Substitutions in a minibinder against a SiaC family protein

The target was a SiaC family regulatory phosphoprotein domain-containing protein from Alphaproteobacteria.

Target sequence: MTTIFSSCGPPSDCWDVMEIISKKSNRMPGVSHDVEAGLVTINGEAYPEDVTASFEPIIESLSEILAGPEARPVEIRFELQYFNSGSSRKILEIIRLIETAPVAHKVSWVADPEDDEMIDHGNRFSRAVPDLAFAIVEEEL

Starting binder sequence: SRRRETVRFISKNPESLWYLIMSYLRRAIREGNEELIEQILYQMAEYMRENPEIREYFERKLAELQ

Predicted starting complex, target first:
Amino acid sequence: MTTIFSSCGPPSDCWDVMEIISKKSNRMPGVSHDVEAGLVTINGEAYPEDVTASFEPIIESLSEILAGPEARPVEIRFELQYFNSGSSRKILEIIRLIETAPVAHKVSWVADPEDDEMIDHGNRFSRAVPDLAFAIVEEEL
Amino acid sequence: SRRRETVRFISKNPESLWYLIMSYLRRAIREGNEELIEQILYQMAEYMRENPEIREYFERKLAELQ
């Protein structure tokens, strides 16, 4: 778990706390936790060579955030532009971890309105976890 | 704002749906996003119209808010 202080002016009492769980790369999404906002963001693309090894540290860190002794309700926001079939299984595993946590969390699945395939993935995932709070978000720029 | 956001809520559980909707509604109100507020309220009304269990739960929760 890596804590990064964002710029918010001179260093005094004004700190934004952003925890980097996994650094974004070409083959793996970034995963960050804005503790004050209660928001976990998973953004980018997922097509690693070793799916299990690449997702293991993310899943371990998310387990602590979602179900650890100090867990608090968070929104998990998926902003994925692409993922392969192996990563799809791990994304489902994460979503089920969110559903089964003892604290009530929320999922936002973000997709470009023109990306019908990514919207369909969100719909499919939501049906796999019918008791989970799930929002399909279409963002236009 | 140049950002346009549409949201569709998906849940078969009245409690989960309530907290999801309220989370987005509170955020939309805080941001002054009138289009999103109207969109959220419309979906809330549709769920309550179509599902008596959701309507009963939401009516209880709304009463608790005063």

All structures and outcomes were computed rather than measured, with each substitution judged from a model of the complex.

1. Arg8→Gln changed a residue in the binder's strand that hydrogen-bonded to target Asn123, lay against Ile136 and paired with the Ile136 backbone. Predicted affinity was higher, and the mutant became the template, the design on which further substitutions were made. Gln8 kept only the backbone pairing, while binder Ser11 gained hydrogen bonds to the backbone of target Asp131 and Leu132. The benefit may have come from better seating of the loop following the strand.

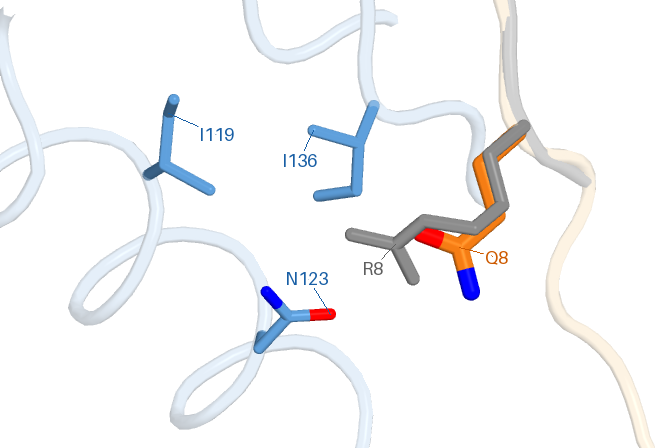
Arg8→Gln, with the old side chain in gray, the new one in orange, and target Ile119, Asn123 and Ile136 in blue. Throughout, dashed lines are the polar contacts of just the one model drawn; a bond that most other predictions lack is treated as absent in the text.

2. Gln8→Glu replaced the glutamine whose backbone paired with target Ile136. The result was a large predicted loss. The pairing survived and binder Arg4 gained a salt bridge to target Glu140, so the contacts did not explain the outcome. A negative charge may have been unwelcome beside a target strand that ends in several glutamates.

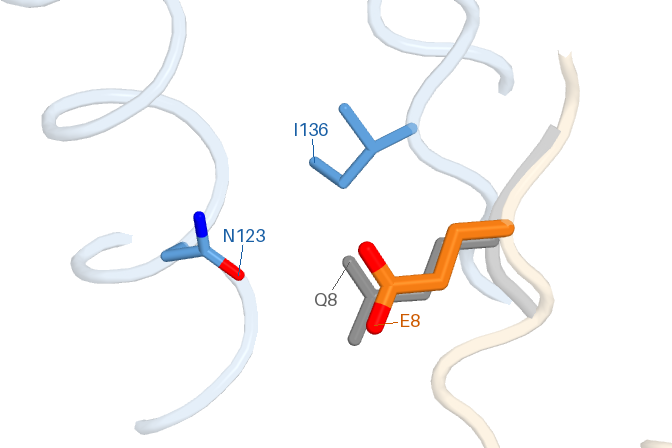
Gln8→Glu beside target Asn123 and Ile136.

3. Val7→Tyr + Ile10→Phe introduced two aromatic rings. Val7 had rested on target Val137, while Ile10 had touched Ser126 and Ile136 and paired with the Phe134 backbone. The combination was expected to hurt binding severely. The mutant could not be placed reliably on the target, perhaps because added bulk disturbed the strand pairing, although neither substitution could be blamed individually.

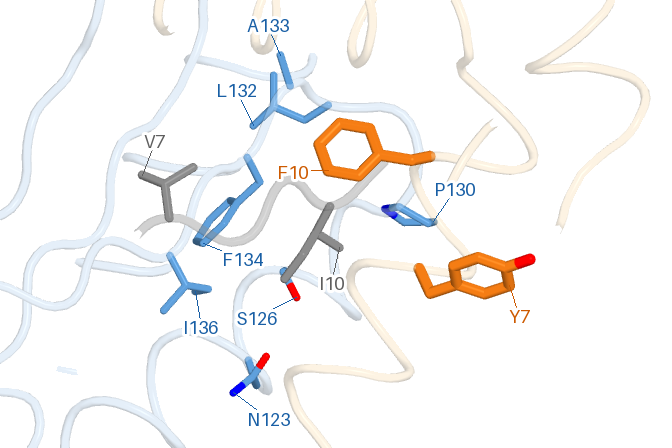
Val7→Tyr + Ile10→Phe laid onto the template's pose, with target residues including Ser126, Phe134 and Ile136.

4. Arg27→Trp altered a binder helix residue that formed a salt bridge with target Glu75 and lay near the like-charged Arg77. Predicted affinity was much lower, and the binding geometry became uncertain. The large, rigid indole may have fitted poorly against this charged patch.

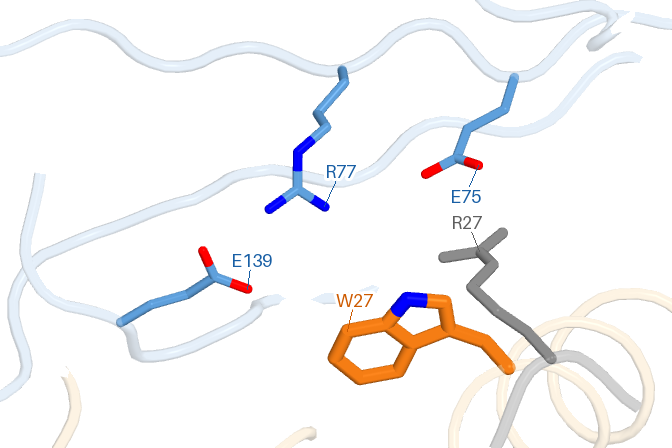
Arg27→Trp with target Glu75, Arg77 and Glu139.

5. Ser16→Thr added a methyl group to a binder helix residue that hydrogen-bonded to the backbone of target Asp131 and touched Ala133. A large predicted loss followed. Thr16 kept only the Ala133 contact, and the binder's loop lost its hydrogen bonds from Ser11 to target Asp131 and Leu132 and from Lys12 to target Pro130. Branching at the β-carbon, next to the main chain, probably pushed this region away from the target.

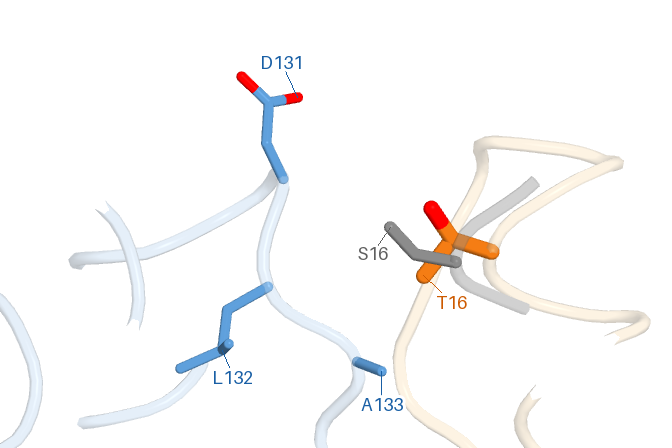
Ser16→Thr next to target Asp131, Leu132 and Ala133.

6. Ser11→Glu replaced the binder loop serine that hydrogen-bonded to the backbone of target Asp131 and Leu132. This was expected to hurt binding greatly, and no dependable arrangement of the complex emerged. Glutamate is longer than serine and its carboxylate cannot donate a hydrogen bond, which likely made it a poor partner for backbone carbonyls.

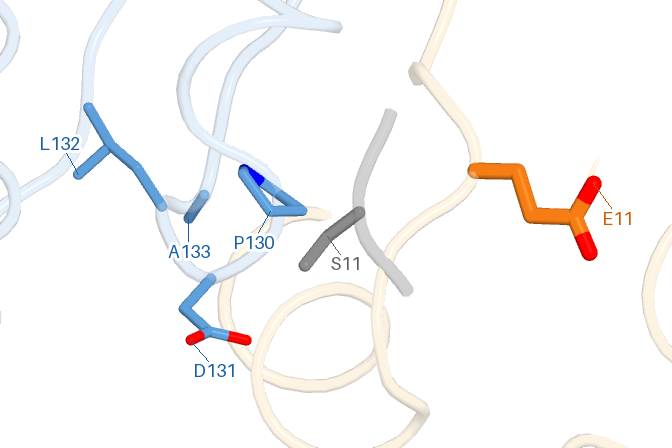
Ser11→Glu alongside target Pro130, Asp131, Leu132 and Ala133.

7. Ile10→Lys changed the binder residue that lay against target Ser126 and Ile136 and paired with the Phe134 backbone. It gave a predicted gain and was carried into the template. Lys10 preserved those interactions, added side-chain contact with target Phe134 and hydrogen-bonded to Asn123. Lysine seemed to suit this mixed surface because its flexible hydrocarbon stem could cover nonpolar residues while its amine reached a polar partner.

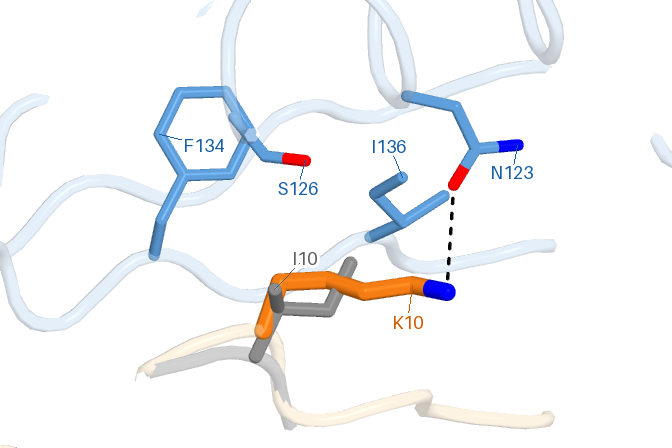
Ile10→Lys among target Asn123, Ser126, Phe134 and Ile136.

8. Tyr24→Met removed a binder helix tyrosine that hydrogen-bonded to target Ser108 and covered Ala135 and Val137. Predicted affinity was far lower, with the binder's placement left unresolved. Methionine is hydrophobic but offers neither a flat ring nor a hydroxyl, and either or both may have been needed on this face of the target's sheet.

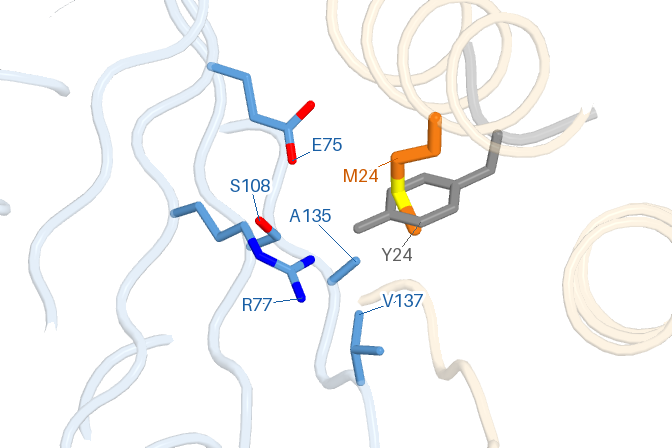
Tyr24→Met with target residues including Ser108, Ala135 and Val137.

9. Leu20→Trp enlarged a binder helix residue nestled against target Lys106, Ala133, Phe134 and Ala135. The mutant showed a large predicted loss and had no well-defined position on the target. There was probably too little room for tryptophan between the binder's helix and the target's sheet.

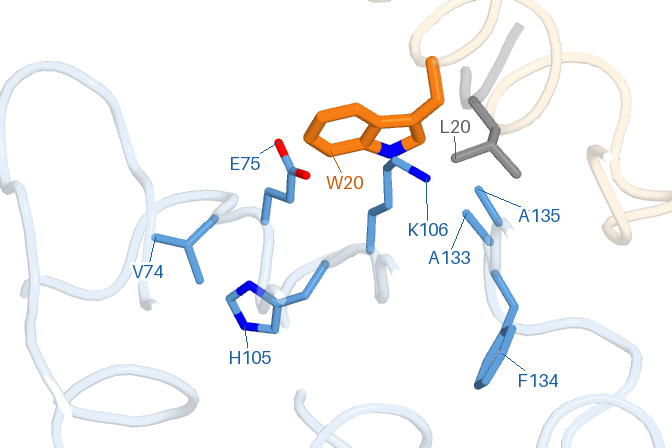
Leu20→Trp with target residues including Lys106, Ala133, Phe134 and Ala135.

10. Glu5→Ile + Leu20→Ile changed both the binder's strand and its helix. Glu5 had touched target Val137 and the like-charged Glu139, and Leu20 had contacted Lys106 and Ala133 through Ala135. The pair was expected to help binding, and the mutant became the template. Ile5 lay against target Glu139, and Ile20 against Lys106, Ala133 and Ala135. Binder Phe9 and Tyr19 gained contact with target Ala135 and Ala104, respectively, and binder Ser11 added a hydrogen bond to the backbone of target Pro130. Relief of charge repulsion or a better-seated helix could have been responsible, but the substitutions were not tested separately.

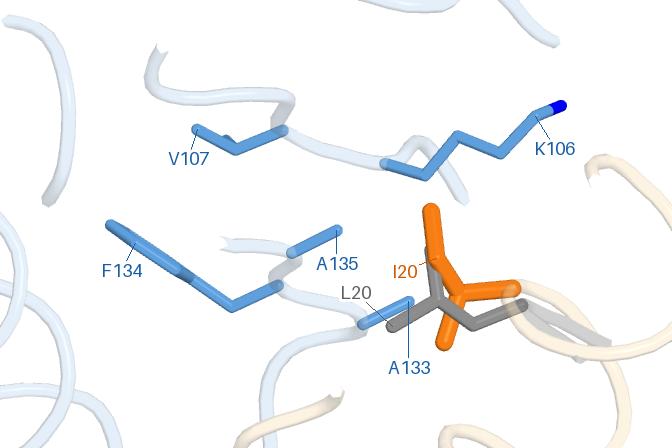
Leu20→Ile with target residues including Lys106, Ala133 and Ala135.

11. Tyr19→Arg + Ile20→Val altered neighbors in the binder's helix. Tyr19 had lain along target Ala104, His105 and Lys106, hydrogen-bonding to Lys106 and the Ala104 backbone, while Ile20 had touched Lys106, Ala133 and Ala135. Predicted affinity was about the same, and the template was retained. Arg19 touched target Ala104 and hydrogen-bonded to the His105 backbone, whereas Val20 reached only Ala133. Either the lost contacts mattered little or the substitutions offset each other.

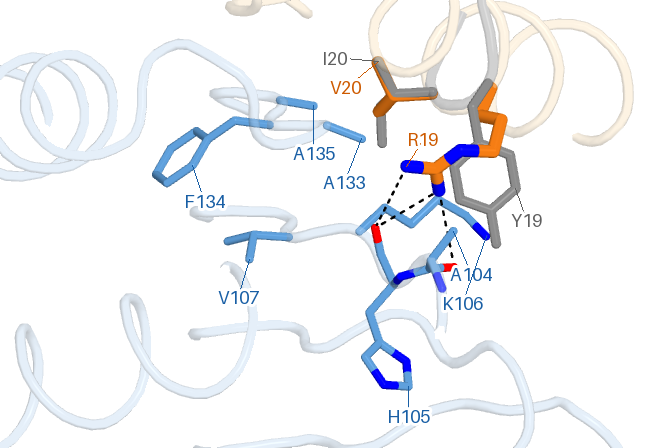
Tyr19→Arg + Ile20→Val with target residues including Ala104, His105, Lys106 and Ala133.

12. Arg3→Thr shortened a residue near the binder's N-terminus that touched target Glu140 and hydrogen-bonded to its backbone. It was expected to make little difference and was not adopted. Thr3 rested on target Glu139 instead, and binder Ser11 lost its hydrogen bond to target Asp131. Neither that bond nor the arginine appeared essential.

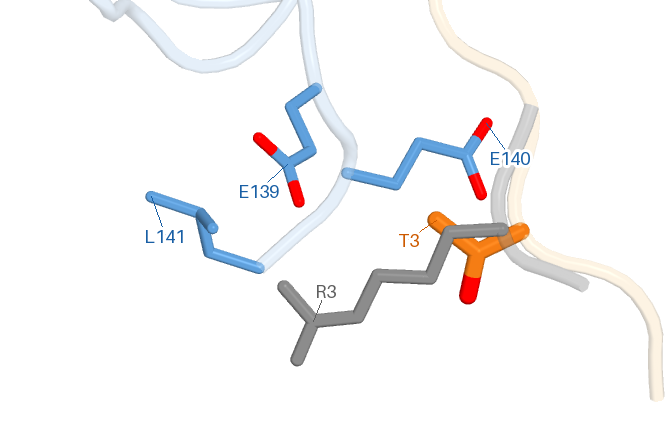
Arg3→Thr near target Glu139, Glu140 and Leu141.

13. Arg3→Gly + Ser11→Gln replaced the arginine contacting target Glu140 and the serine bonded to the backbone of target Pro130, Asp131 and Leu132. Predicted affinity was lower. Gly3 only grazed Glu140, while Gln11 hydrogen-bonded to the backbone of target Val129 and Leu132 and touched Pro130, Leu132 and Phe134. Binder Asn13 and Tyr19 gained interactions, but Lys12 lost its hold on target Pro130 and Lys10 its side-chain contact with target Phe134. The longer glutamine may have rearranged the loop, though a cost from the flexible glycine could not be excluded.

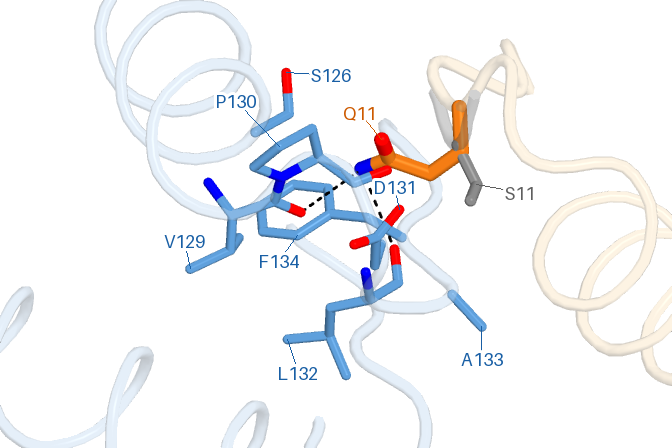
Ser11→Gln with target residues including Val129, Pro130, Leu132 and Phe134.

14. Arg27→Glu reversed the charge of the binder residue salt-bridged to target Glu75 and close to Arg77. There was no clear predicted gain or loss, so the template stood. Glu27 made no persistent contact with the target. The salt bridge thus seemed dispensable, perhaps because repulsion from Arg77 had offset it, and the earlier tryptophan result more likely reflected bulk than lost charge.

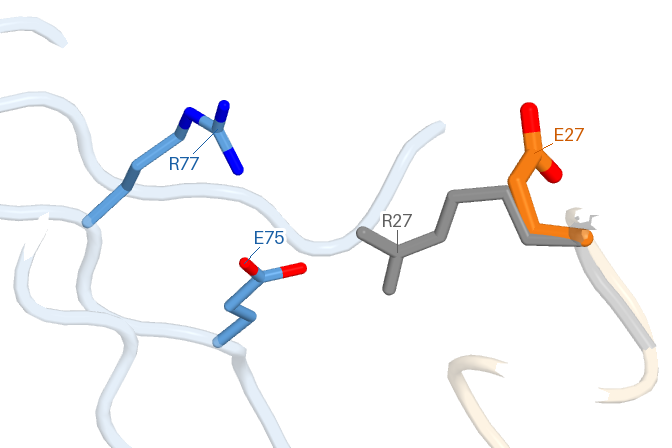
Arg27→Glu with target Glu75 and Arg77.

15. Ser11→Glu was made in the current template, where the serine hydrogen-bonded to the backbone of target Pro130 as well as Asp131 and Leu132. The predicted loss was large. Glu11 found no stable partner, and binder Lys12, Asn13 and Tyr24 lost interactions with target Pro130, Asp131 and Ala135, respectively. As in mutant 6, a carboxylate seemed incompatible with this stretch of target backbone.

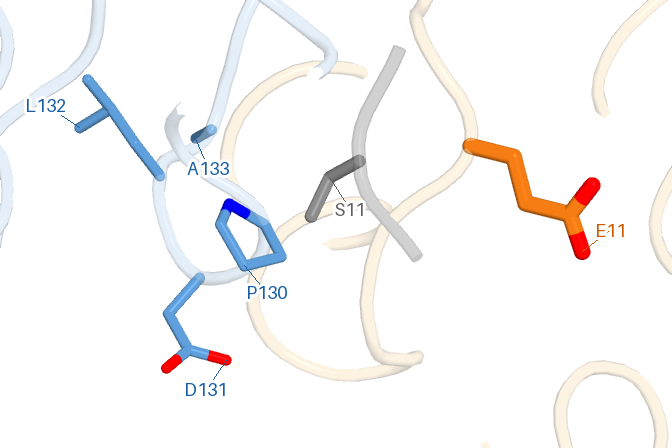
Ser11→Glu with the target loop from Pro130 to Ala133.

16. Phe9→Arg exchanged an aromatic residue in the binder's strand, which rested on target Ala135, for a charged one. The substitution was expected to hurt binding substantially, and the complex could not be modelled with confidence. Burying a charge against a nonpolar surface was a plausible cause, and the ring may also have supported the binder's own fold.

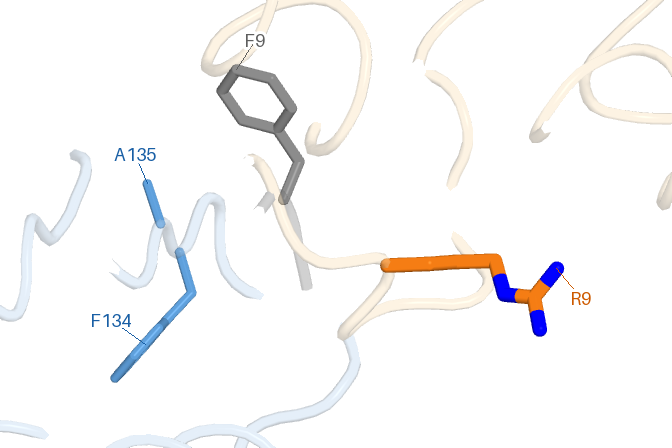
Phe9→Arg laid onto the template's pose, beside target Phe134 and Ala135.

17. Ser16→Val replaced the serine that hydrogen-bonded to the backbone of target Asp131 and touched Ala133. Predicted affinity was much lower. Val16 contacted target Asp131, Leu132 and Ala133 without that bond, and binder Tyr19 also reached Ala133. Binder Ser11 traded its bonds to target Pro130 and Asp131 for the Phe134 backbone, and binder Lys12 lost its pairing with Pro130. Like threonine, β-branched valine appeared to displace the neighboring loop.

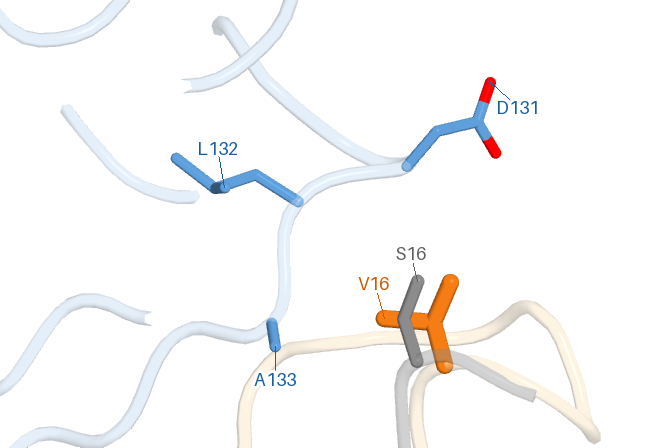
Ser16→Val beside target Asp131, Leu132 and Ala133.

18. Ser16→Ala removed the hydroxyl from the same serine, which bonded to target Asp131 and lay against Ala133. Predicted affinity was essentially unchanged, and the template was kept. Ala16 still touched Ala133 and binder Ile20 gained contact with target Phe134, although binder positions 11 and 16 no longer hydrogen-bonded to target Asp131. Together with the threonine and valine mutants, this suggested that small size mattered more here than the hydrogen bond.

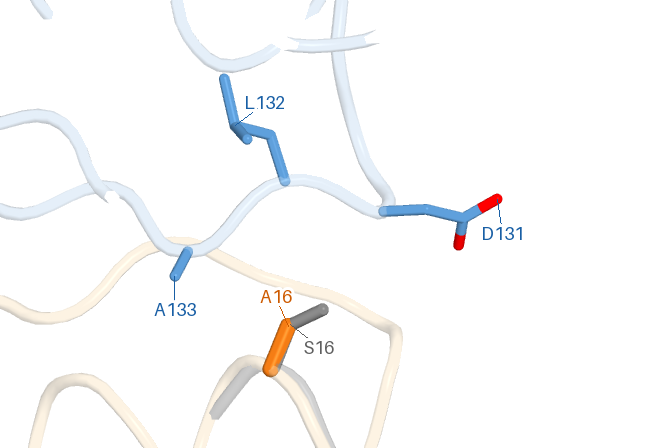
Ser16→Ala with target Asp131, Leu132 and Ala133.

The best design overall was mutant 10, which carried Glu5→Ile + Arg8→Gln + Ile10→Lys + Leu20→Ile. Its predicted affinity was far higher than that of the starting binder, and its interface was modelled with confidence.

Final binder sequence: SRRRITVQFKSKNPESLWYIIMSYLRRAIREGNEELIEQILYQMAEYMRENPEIREYFERKLAELQ

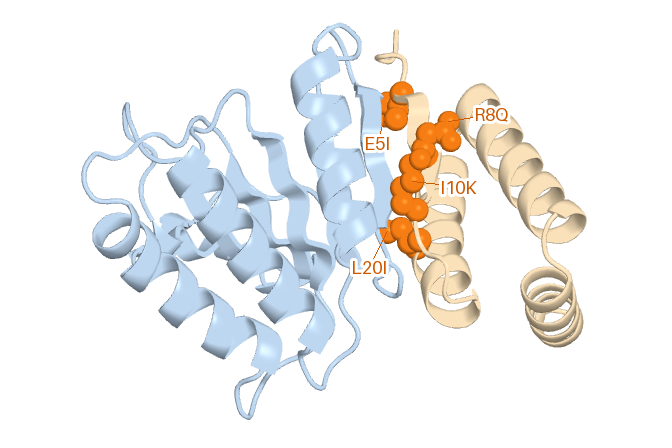
The final complex, with the target in pale blue, the binder in pale orange and the side chains that differ from the start as orange spheres.

Taken together, the predictions favored a binder that paired its backbone with target Phe134, Ile136 and Glu138, followed the target's Pro130–Leu132 loop closely, and laid a helix across the adjoining sheet. Along the binder's strand, they favored neutral Gln8 over arginine and especially glutamate, and nonpolar Phe9 over arginine. Ile5 was favored over an acid near target Glu139, but was tested only together with Ile20. In the binder's loop, they favored Lys10, with its nonpolar stem and polar tip, and the small hydrogen-bond donor Ser11. Loss of the backbone bond between binder Lys12 and target Pro130 repeatedly accompanied lower predicted affinity.

On the binder's helix, the predictions favored serine or alanine at position 16, a moderately sized aliphatic residue at 20, and tyrosine at 24 against target Ser108, Ala135 and Val137. Binder positions 3 and 27 accepted threonine and glutamate, respectively, and position 19 accepted arginine alongside Val20. The predictions argued against glutamate at binder positions 8 and 11, β-branching at 16, tryptophan at 20 or 27, methionine at 24, and aromatic rings introduced together at 7 and 10.